Designing a nanobody against holo-[acyl-carrier-protein] synthase

The target, holo-[acyl-carrier-protein] synthase from Ignavibacteriota, possibly a single domain: MVEGVGIDIIEVSRIQKSIEDYGELFKDKVFTREEKAYCSEKPFPYQHYAARFAAKEAFSKATGTGWNDTFSWQEVEVINEASGKPYLRLRGLALKNVGRKRVFLSLSHSGDYVAAVVVIEG

The starting nanobody: QVQLVESGGGVVQPGRSLRLSCAASGSFTLFLSIGWYRQAPGKQRELVASIQVFIGRINYADSVKGRFTISRDNSKNTMYLQMNSLKPEDTAVYYCYAYDDPEYSGGGPYGEKYWGQGTQVTVSS

Folding the sequences together gives this model.
């Protein structure tokens, strides 16, 4: 049974500006070391950073709790399989919030926009 | 630790405006989100407005959309809540807050939320 759905859409240019304005302060607070390594290796890294930001936001919305007092950005990690398929790896309170439920992630990119959808299924 | 100090509350007639300020002892750019909550007597604290600090995305409670505007002045480490067309239902203690990620706060598995002392807003005839 679907227990939560979250969507987020964000401009790649907005993420690029944030990285330009705040540098490692922004990246270190939002993205894991593995996520930064993955994105930095890409010829167009900003769309990959935007996708990860959108995925984390979509997850927060799917749980119905938001970020304020339940779990951190670092606990929700986007990992790509060898095929390129993305999925969410959870730890800490994010993992506890989900429990035994299944979490699905889909990402899409068009022009300056990235969209992420997260479905939580019990 | 950061200290947050609200000001600008008071008693006003319906339809009037107030501007709340929240001054921080440190930089607001160190947080993931900042904003305002309010709590009416006998009610739970509710989100009024927030800024996602790094990307600048702003969110408002449905009850205040179009009437309230959140803003910030990074050079003064101050954020503002402009409250227009005030209604008696807006009567509450208004708290500013700042939220940080647990990986940087050094706390447990949760992020750290910092609160001001609150400022009373009363809208009555």
């Amino acid at each position: 049974m679907v227990e939560g759905v979250g969507i987020d859409i964000i401009e790649v240019s907005r993420i690029q500006k944030s990285i330009e304005d705040y540098g490692e302060l922004f990246k270190d607070k939002v993205f894991t070391r593995e996520e930064k390594a993955y994105c930095s290796e890409k010829p167009f890294p900003y769309q990959h950073y935007a996708a990860r930001f959108a995925a984390k936001e979509a997850f927060s919305k799917a749980t119905g709790t938001g970020w304020n007092d339940t779990f951190s950005w670092q606990e929700v990690e986007v990992i790509n399989e060898a095929s390129g398929k993305p999925y969410l790896r959870l730890r800490g309170l994010a993992l506890k919030n989900v429990g035994r439920k299944r979490v699905f992630l889909s990402l899409s990119h068009s022009g300056d926009y990235v969209a992420a959808v997260v479905v939580i299924e019990g | 630790q950061v200290q947050l100090v609200e000001s600008g509350g008071g008693v006003v007639q319906p339809g009037r405006s107030l501007r709340l300020s929240c001054a921080a002892s440190g930089s607001f750019t160190l947080f993931l989100s900042i904003g305002w909550y309010r709590q009416a007597p006998g009610k739970q604290r509710e989100l009024v407005a927030s800024i996602q600090v790094f990307i600048g995305r702003i969110n408002y409670a449905d009850s205040v959309k179009g009437r309230f505007t959140i803003s910030r002045d990074n050079s003064k480490n101050t954020m503002y809540l402009q409250m227009n067309s005030l209604k008696p239902e807006d009567t509450a203690v208004y708290y500013c807050y700042a939220y940080d990620d647990p990986e940087y706060s050094g706390g447990g598995p949760y992020g750290e939320k910092y609160w001001g002392q609150g400022t009373q807003v009363t809208v009555s005839s």

The nanobody's CDR1 and CDR2 loops meet a largely helical surface, with the target's Y22, L25, F26 and F53 beside its acidic D8 and E57. CDR3 lies near the target's K29 and S72 to Q74. Numbering runs sequentially along each chain, without an antibody scheme. Every structure and binding effect here is computed, and none is measured. Each step makes swaps in the current lead, the best design so far.

1. Do L30P and D101S favour binding or disfavour it? They favour it, by prediction, and both carry forward. In CDR1, proline keeps the backbone hydrogen bond to the target's K29 but loses leucine's contact with L25. In CDR3, serine only grazes the target's S72, where aspartate rested against it and bonded to the W73 backbone. These losses don't explain the gain, though proline may stiffen the loop.

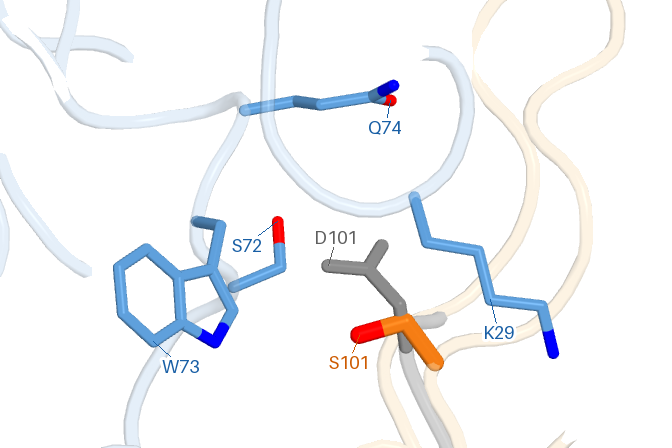
D101S near the target's K29, S72, W73 and Q74, with the old side chain gray, the new one orange and target residues blue. Each close-up shows one of several predicted models, with close polar atoms joined by dashes; only those that persist from model to model count as bonds in the text.

2. Does the variant with L32Y, S101E and Y104S retain less affinity than the current lead? Yes, it is predicted to retain less. The CDR1 tyrosine keeps the target's W73 and bonds to E57, but gives up K29. Glutamate bonds to the target's S72 and W73 backbone, position 104 still brushes Q74, and the binder's K113 leaves the target's N68. The new bonds may not repay the cost of taking polar groups out of water.

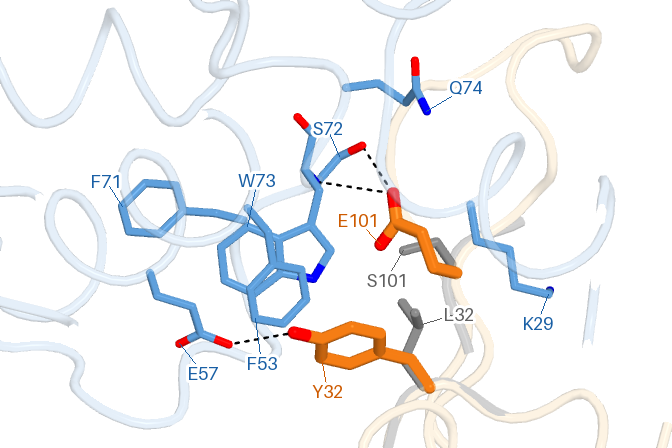
S101E and L32Y beside the target's K29, E57, S72 and W73.

3. What do Q52T and D100P do to the strength of the complex? They weaken it sharply in the prediction, leaving no reliable placement for the binder. In the lead, CDR2's Q52 hydrogen-bonds to the target's E57, and CDR3's D100 forms a salt bridge with its K29. Threonine is probably too short for the first job and proline has no charge for the second, so either could be responsible.

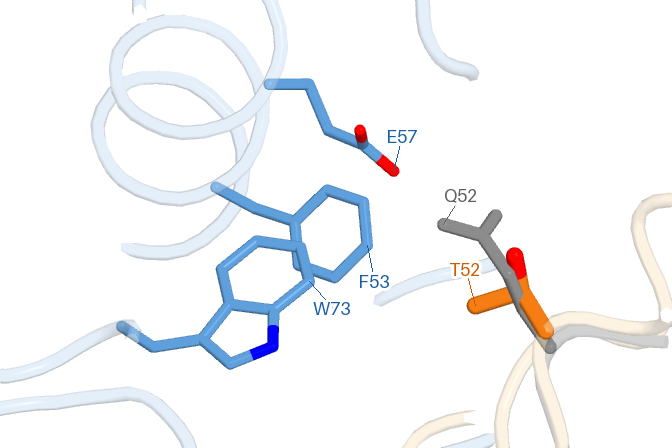
Q52T with the target's F53, E57 and W73.

4. Does R57K favour binding or disfavour it? It disfavours predicted binding. The CDR2 arginine forms salt bridges with the target's D8 and E57 and bonds to the I9 backbone. Of these, lysine keeps only D8, although the binder's Y37 and Y99 gain contacts with the target's N68 and F71. Both side chains are positive, so the difference probably lies in arginine's broad guanidinium group, which can serve several partners at once.

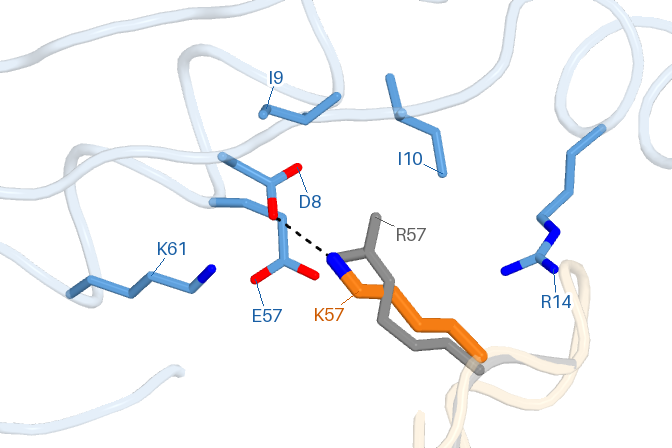
R57K among the target's D8, I9, E57 and K61.

5. Does the Y110E variant retain less affinity than the current lead? No, its computed affinity is about the same, and the lead stays. The CDR3 tyrosine lies against the target's L93, whereas glutamate finds no lasting partner. That hydrophobic contact seems to be worth little.

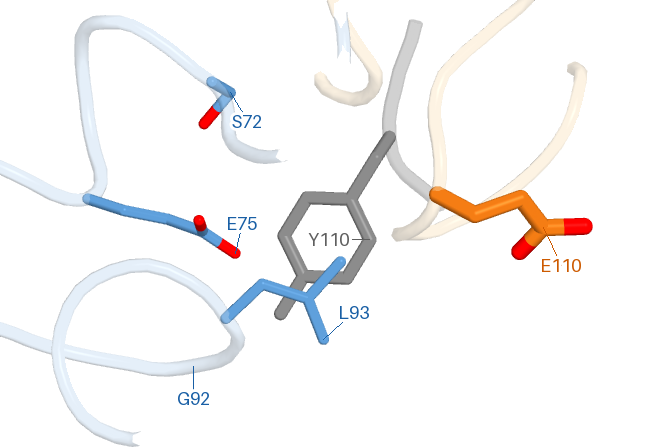
Y110E near the target's S72, E75 and L93.

6. What do V53I and P102F do to the strength of the complex? They strengthen the modelled complex, and both join the lead. In CDR2, isoleucine loses valine's faint touch on the target's Y22. In CDR3, F102 makes a backbone hydrogen bond to the target's Q74, where proline had no steady contact. The binder also shifts: its I55 bonds to the target's R14, D100 settles against K29, and S101 bonds to the W73 backbone. Removing proline frees a backbone NH and may let the loop reseat, though neither swap is tested alone.

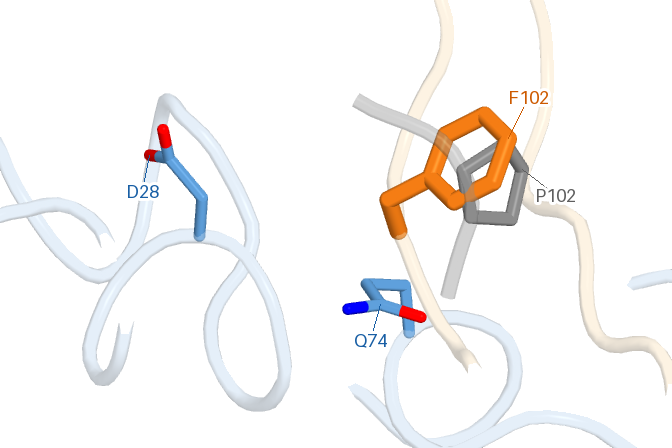
P102F near the target's D28 and Q74, with the old binder laid onto the new pose.

7. Do G106S and K113D, both in CDR3, favour binding or disfavour it? They strongly disfavour it in the calculation. The binder's K113 lies along the target's N68 and D69, bonding to the N68 backbone. Aspartate hardly reaches D69 and may be repelled by it. Serine loses glycine's light contact with the target's R33. The binder's S101 gains a bond to the target's K29, but D100, F102 and E103 all lose contacts, suggesting a disturbance along the loop.

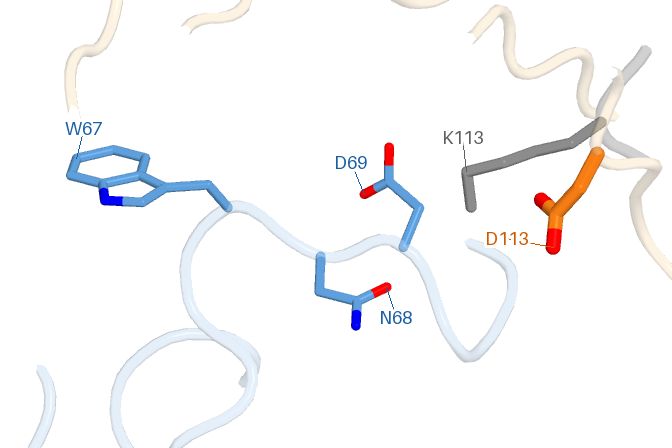
K113D beside the target's W67, N68 and D69.

8. Does the Y104D variant retain less affinity than the current lead? No, it is expected to hold more, and it becomes the lead. Either residue bonds to the target's R33 through the CDR3 backbone. Meanwhile the binder's S101 moves its bond from the target's W73 to K29, and K113 loses its packing against N68. No salt bridge appears at 104, but a negative charge near R33 plausibly helps from a distance.

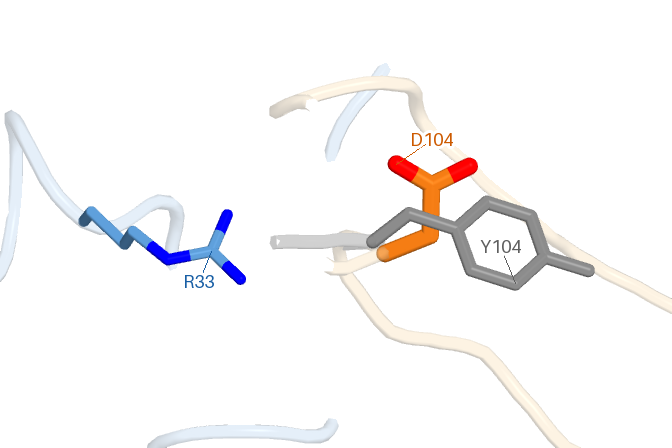
Y104D beside the target's R33.

9. What does D104W do to the strength of the complex? It weakens it, according to the model. Tryptophan loses the backbone bond and only skims the target's R33. New contacts from the binder's Y97 and K113 to the target's N68 do not compensate. With tyrosine and tryptophan each behind aspartate in a single swap, this spot appears to prefer a small acid to a large ring.

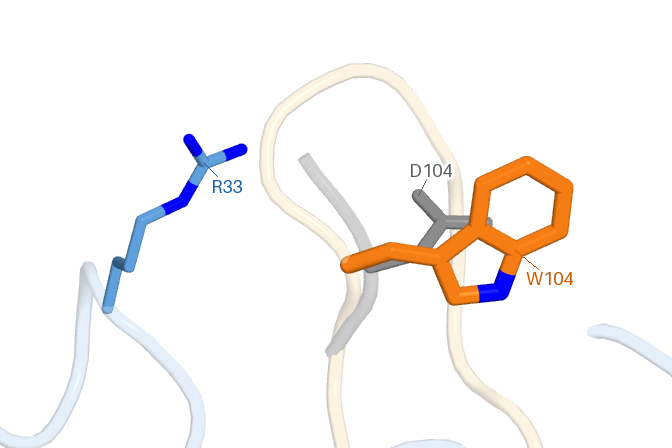
D104W beside the target's R33.

10. Do L32V, Y110I and K113Y favour binding or disfavour it? Together they favour predicted binding, and all three are kept. Valine still meets the target's W73 and exchanges V30 for K29. Position 110 stays in faint contact with the target's S72 and Q74. Tyrosine, like lysine before it, lies against the target's D69 and bonds to its backbone, so that contact needs no positive charge. The binder's S101 returns from the target's K29 to W73. Such modest changes single out no cause.

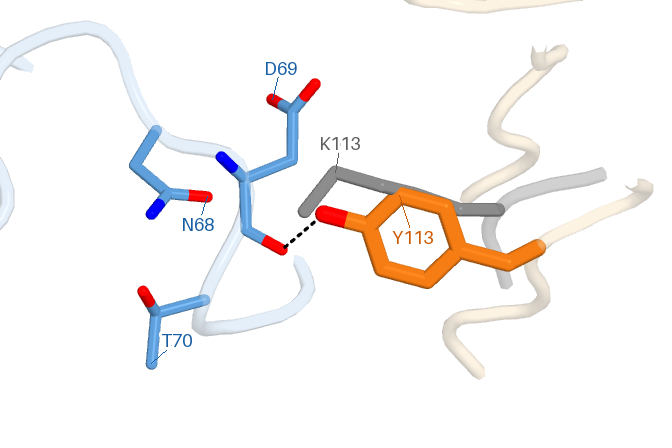
K113Y next to the target's N68, D69 and T70.

11. Does the S33G variant retain less affinity than the current lead? No, it is predicted to retain much the same, so the lead stands. The CDR1 serine has no regular partner, and glycine just brushes the target's N68. The binder's framework Y37 trades its hydrogen bond with N68 for bonds to that residue's backbone and to D69, apparently an even exchange.

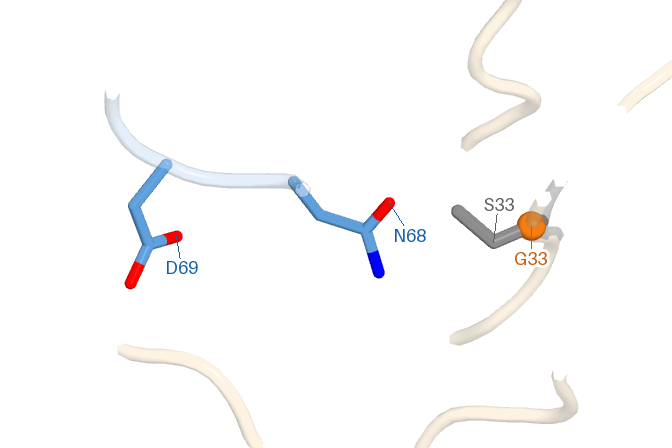
S33G near the target's N68 and D69.

12. What do F54E and D104L do to the strength of the complex? They weaken it greatly by prediction, and no dependable binding pose emerges. In the lead, CDR2's F54 nestles among the target's Y22, L25, F26 and the long side chain of K29, with a backbone bond to S18. Burying a carboxylate in that oily patch should be costly. But leucine also removes the acid near the target's R33, so the blame cannot be divided.

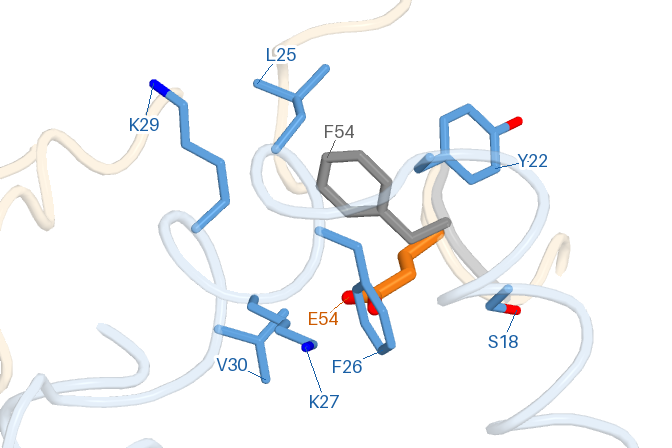
F54E by the target's Y22, L25, F26 and K29, with the variant laid onto the earlier design's pose.

13. Do Y97H and G107S favour binding or disfavour it? They disfavour it heavily in the model. Neither residue at 97, at the base of CDR3, holds a target contact. Serine loses the backbone bond from G107 to the target's R91, and the binder's S101, F102 and D104 lose their bonds to the target's W73, Q74 and R33, despite gains at K29 and S72. Glycine may permit a turn that serine resists, or histidine may support the loop less well.

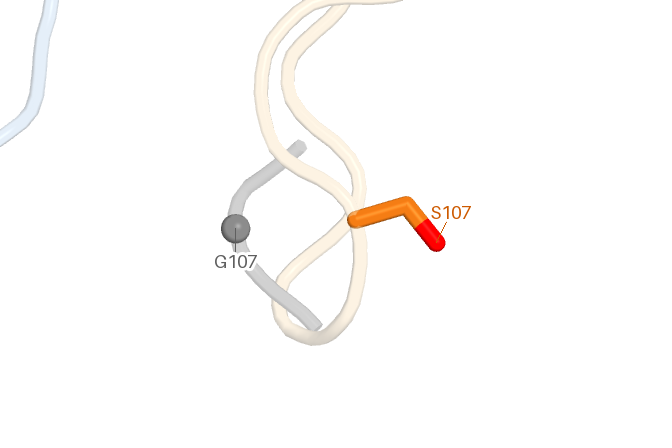
G107S, with the old binder laid onto the new pose and no target residue close enough to draw.

14. Does the variant with Y99N and S101G retain less affinity than the current lead? Yes, far less is predicted, and its position on the target becomes uncertain. In the lead, CDR3's Y99 bonds to the target's F71 backbone, and S101 to the W73 backbone and Q74. Asparagine lacks tyrosine's reach, while glycine removes a hydroxyl and adds flexibility, so both anchors may be lost together.

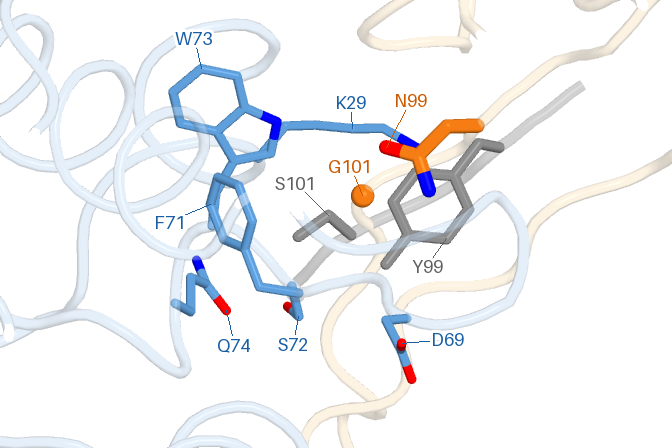
S101G and Y99N near the target's F71, S72, W73 and Q74.

15. What do V32L and S101A do to the strength of the complex? They weaken the computed complex. Leucine keeps the target's W73 but loses K29. Alanine only grazes its neighbours, without serine's bonds to the target's W73 and Q74. New bonds from the binder's P30 and Y113 to the target's K29 and N68 fall short. The missing hydroxyl is a plausible cause, though leucine may contribute.

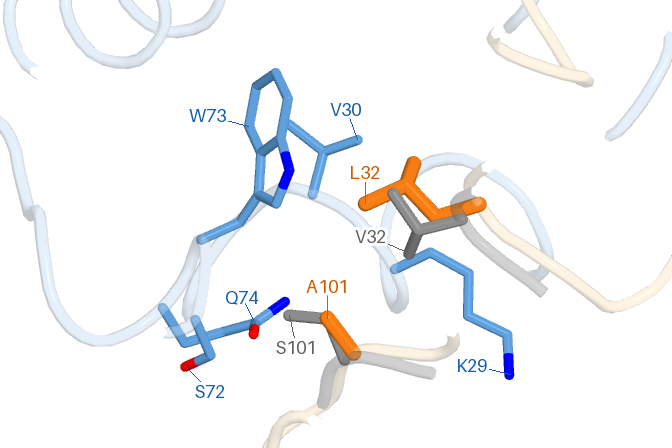
S101A and V32L with the target's K29, V30, W73 and Q74.

16. Do S101N, I110S and G111T, all in CDR3, favour binding or disfavour it? The prediction is that they disfavour it. Asparagine bonds to the target's K29 and W73 backbones but drops Q74. Position 110 remains marginal, while threonine presses against the target's F71 and S72, where glycine scarcely met S72. The binder's I53 gains a bond to the target's Y22, but D100, F102 and E103 lose contacts with K29, Q74 and T32. Added bulk at 101 or 111 may unseat the loop.

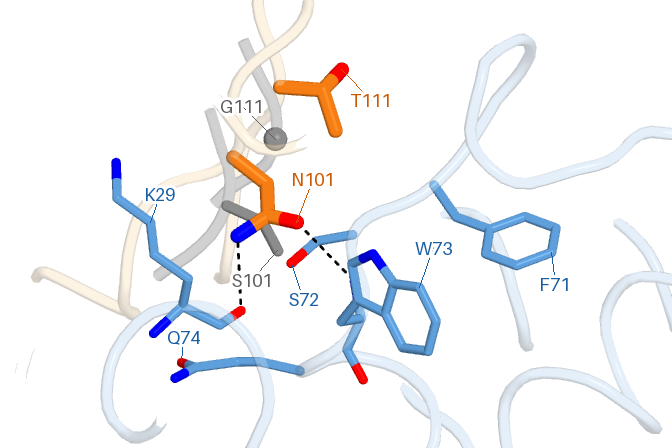
S101N and G111T against the target's K29, F71, S72 and W73.

17. Does the variant with N59I and E103N retain less affinity than the current lead? Yes, it is expected to retain far less. Position 59 in CDR2 has no stable target contact either way. CDR3's E103, however, forms salt bridges with the target's R33 and R91, bonds to the R33 backbone and lies against T32, R33 and Q74. Shorter, neutral asparagine keeps only Q74, and the binder's F102, D104 and G107 lose their backbone bonds too, while P30 and Y113 gain bonds. Losing the acid is the likelier cause, though it is not tested alone.

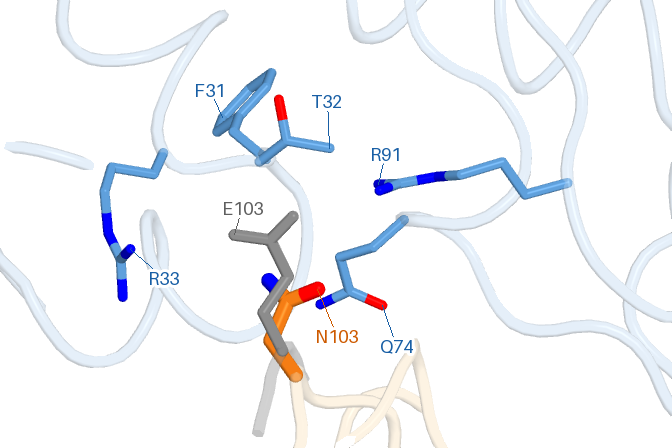
E103N among the target's T32, R33, Q74 and R91.

The best design is the lead from step 10, carrying L30P, L32V, V53I, D101S, P102F, Y104D, Y110I and K113Y. It is predicted to bind far better than the start, with a confidently modelled interface.

Its sequence: QVQLVESGGGVVQPGRSLRLSCAASGSFTPFVSIGWYRQAPGKQRELVASIQIFIGRINYADSVKGRFTISRDNSKNTMYLQMNSLKPEDTAVYYCYAYDSFEDSGGGPIGEYYWGQGTQVTVSS

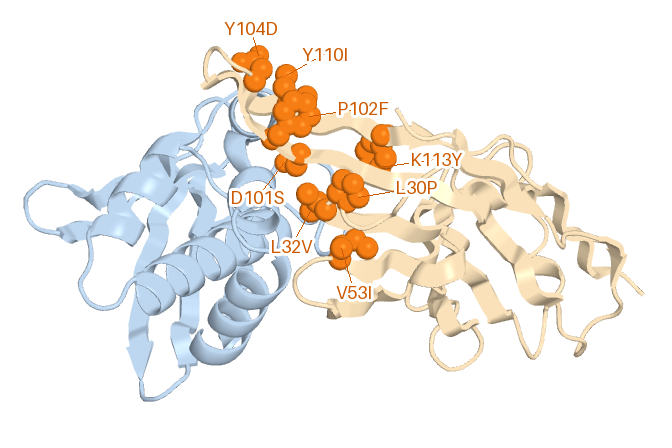
The whole final complex, with the target pale blue, the binder pale orange and side chains that differ from the start as orange spheres.

So what does this target want? In CDR2, the predictions favour arginine at 57 for the target's D8, I9 and E57, an aromatic ring at 54 for the patch around Y22, L25 and F26, and glutamine at 52 to reach E57. In CDR1, they favour a compact hydrophobic residue at 32, against the target's K29 and W73.

In CDR3, they favour acids facing the target's positive charges: D100 at K29, E103 between R33 and R91, and D104 near R33. The binder's Y99, small polar S101, F102 and Y113 supply hydrogen bonds along the target's D69 to Q74, while G107 bonds to R91 through its backbone. Binder positions 33 and 110 appear tolerant.

Single swaps argue against lysine at 57 and large aromatics at 104. Combined swaps suggest, less firmly, avoiding acids at 54 and 113, proline at 100 or 102, shorter residues at 52, 99 and 103, and replacement of S101 or the CDR3 glycines. Above all, the predictions favour keeping CDR3 seated as a whole, since a new contact seldom makes up for losses along that loop.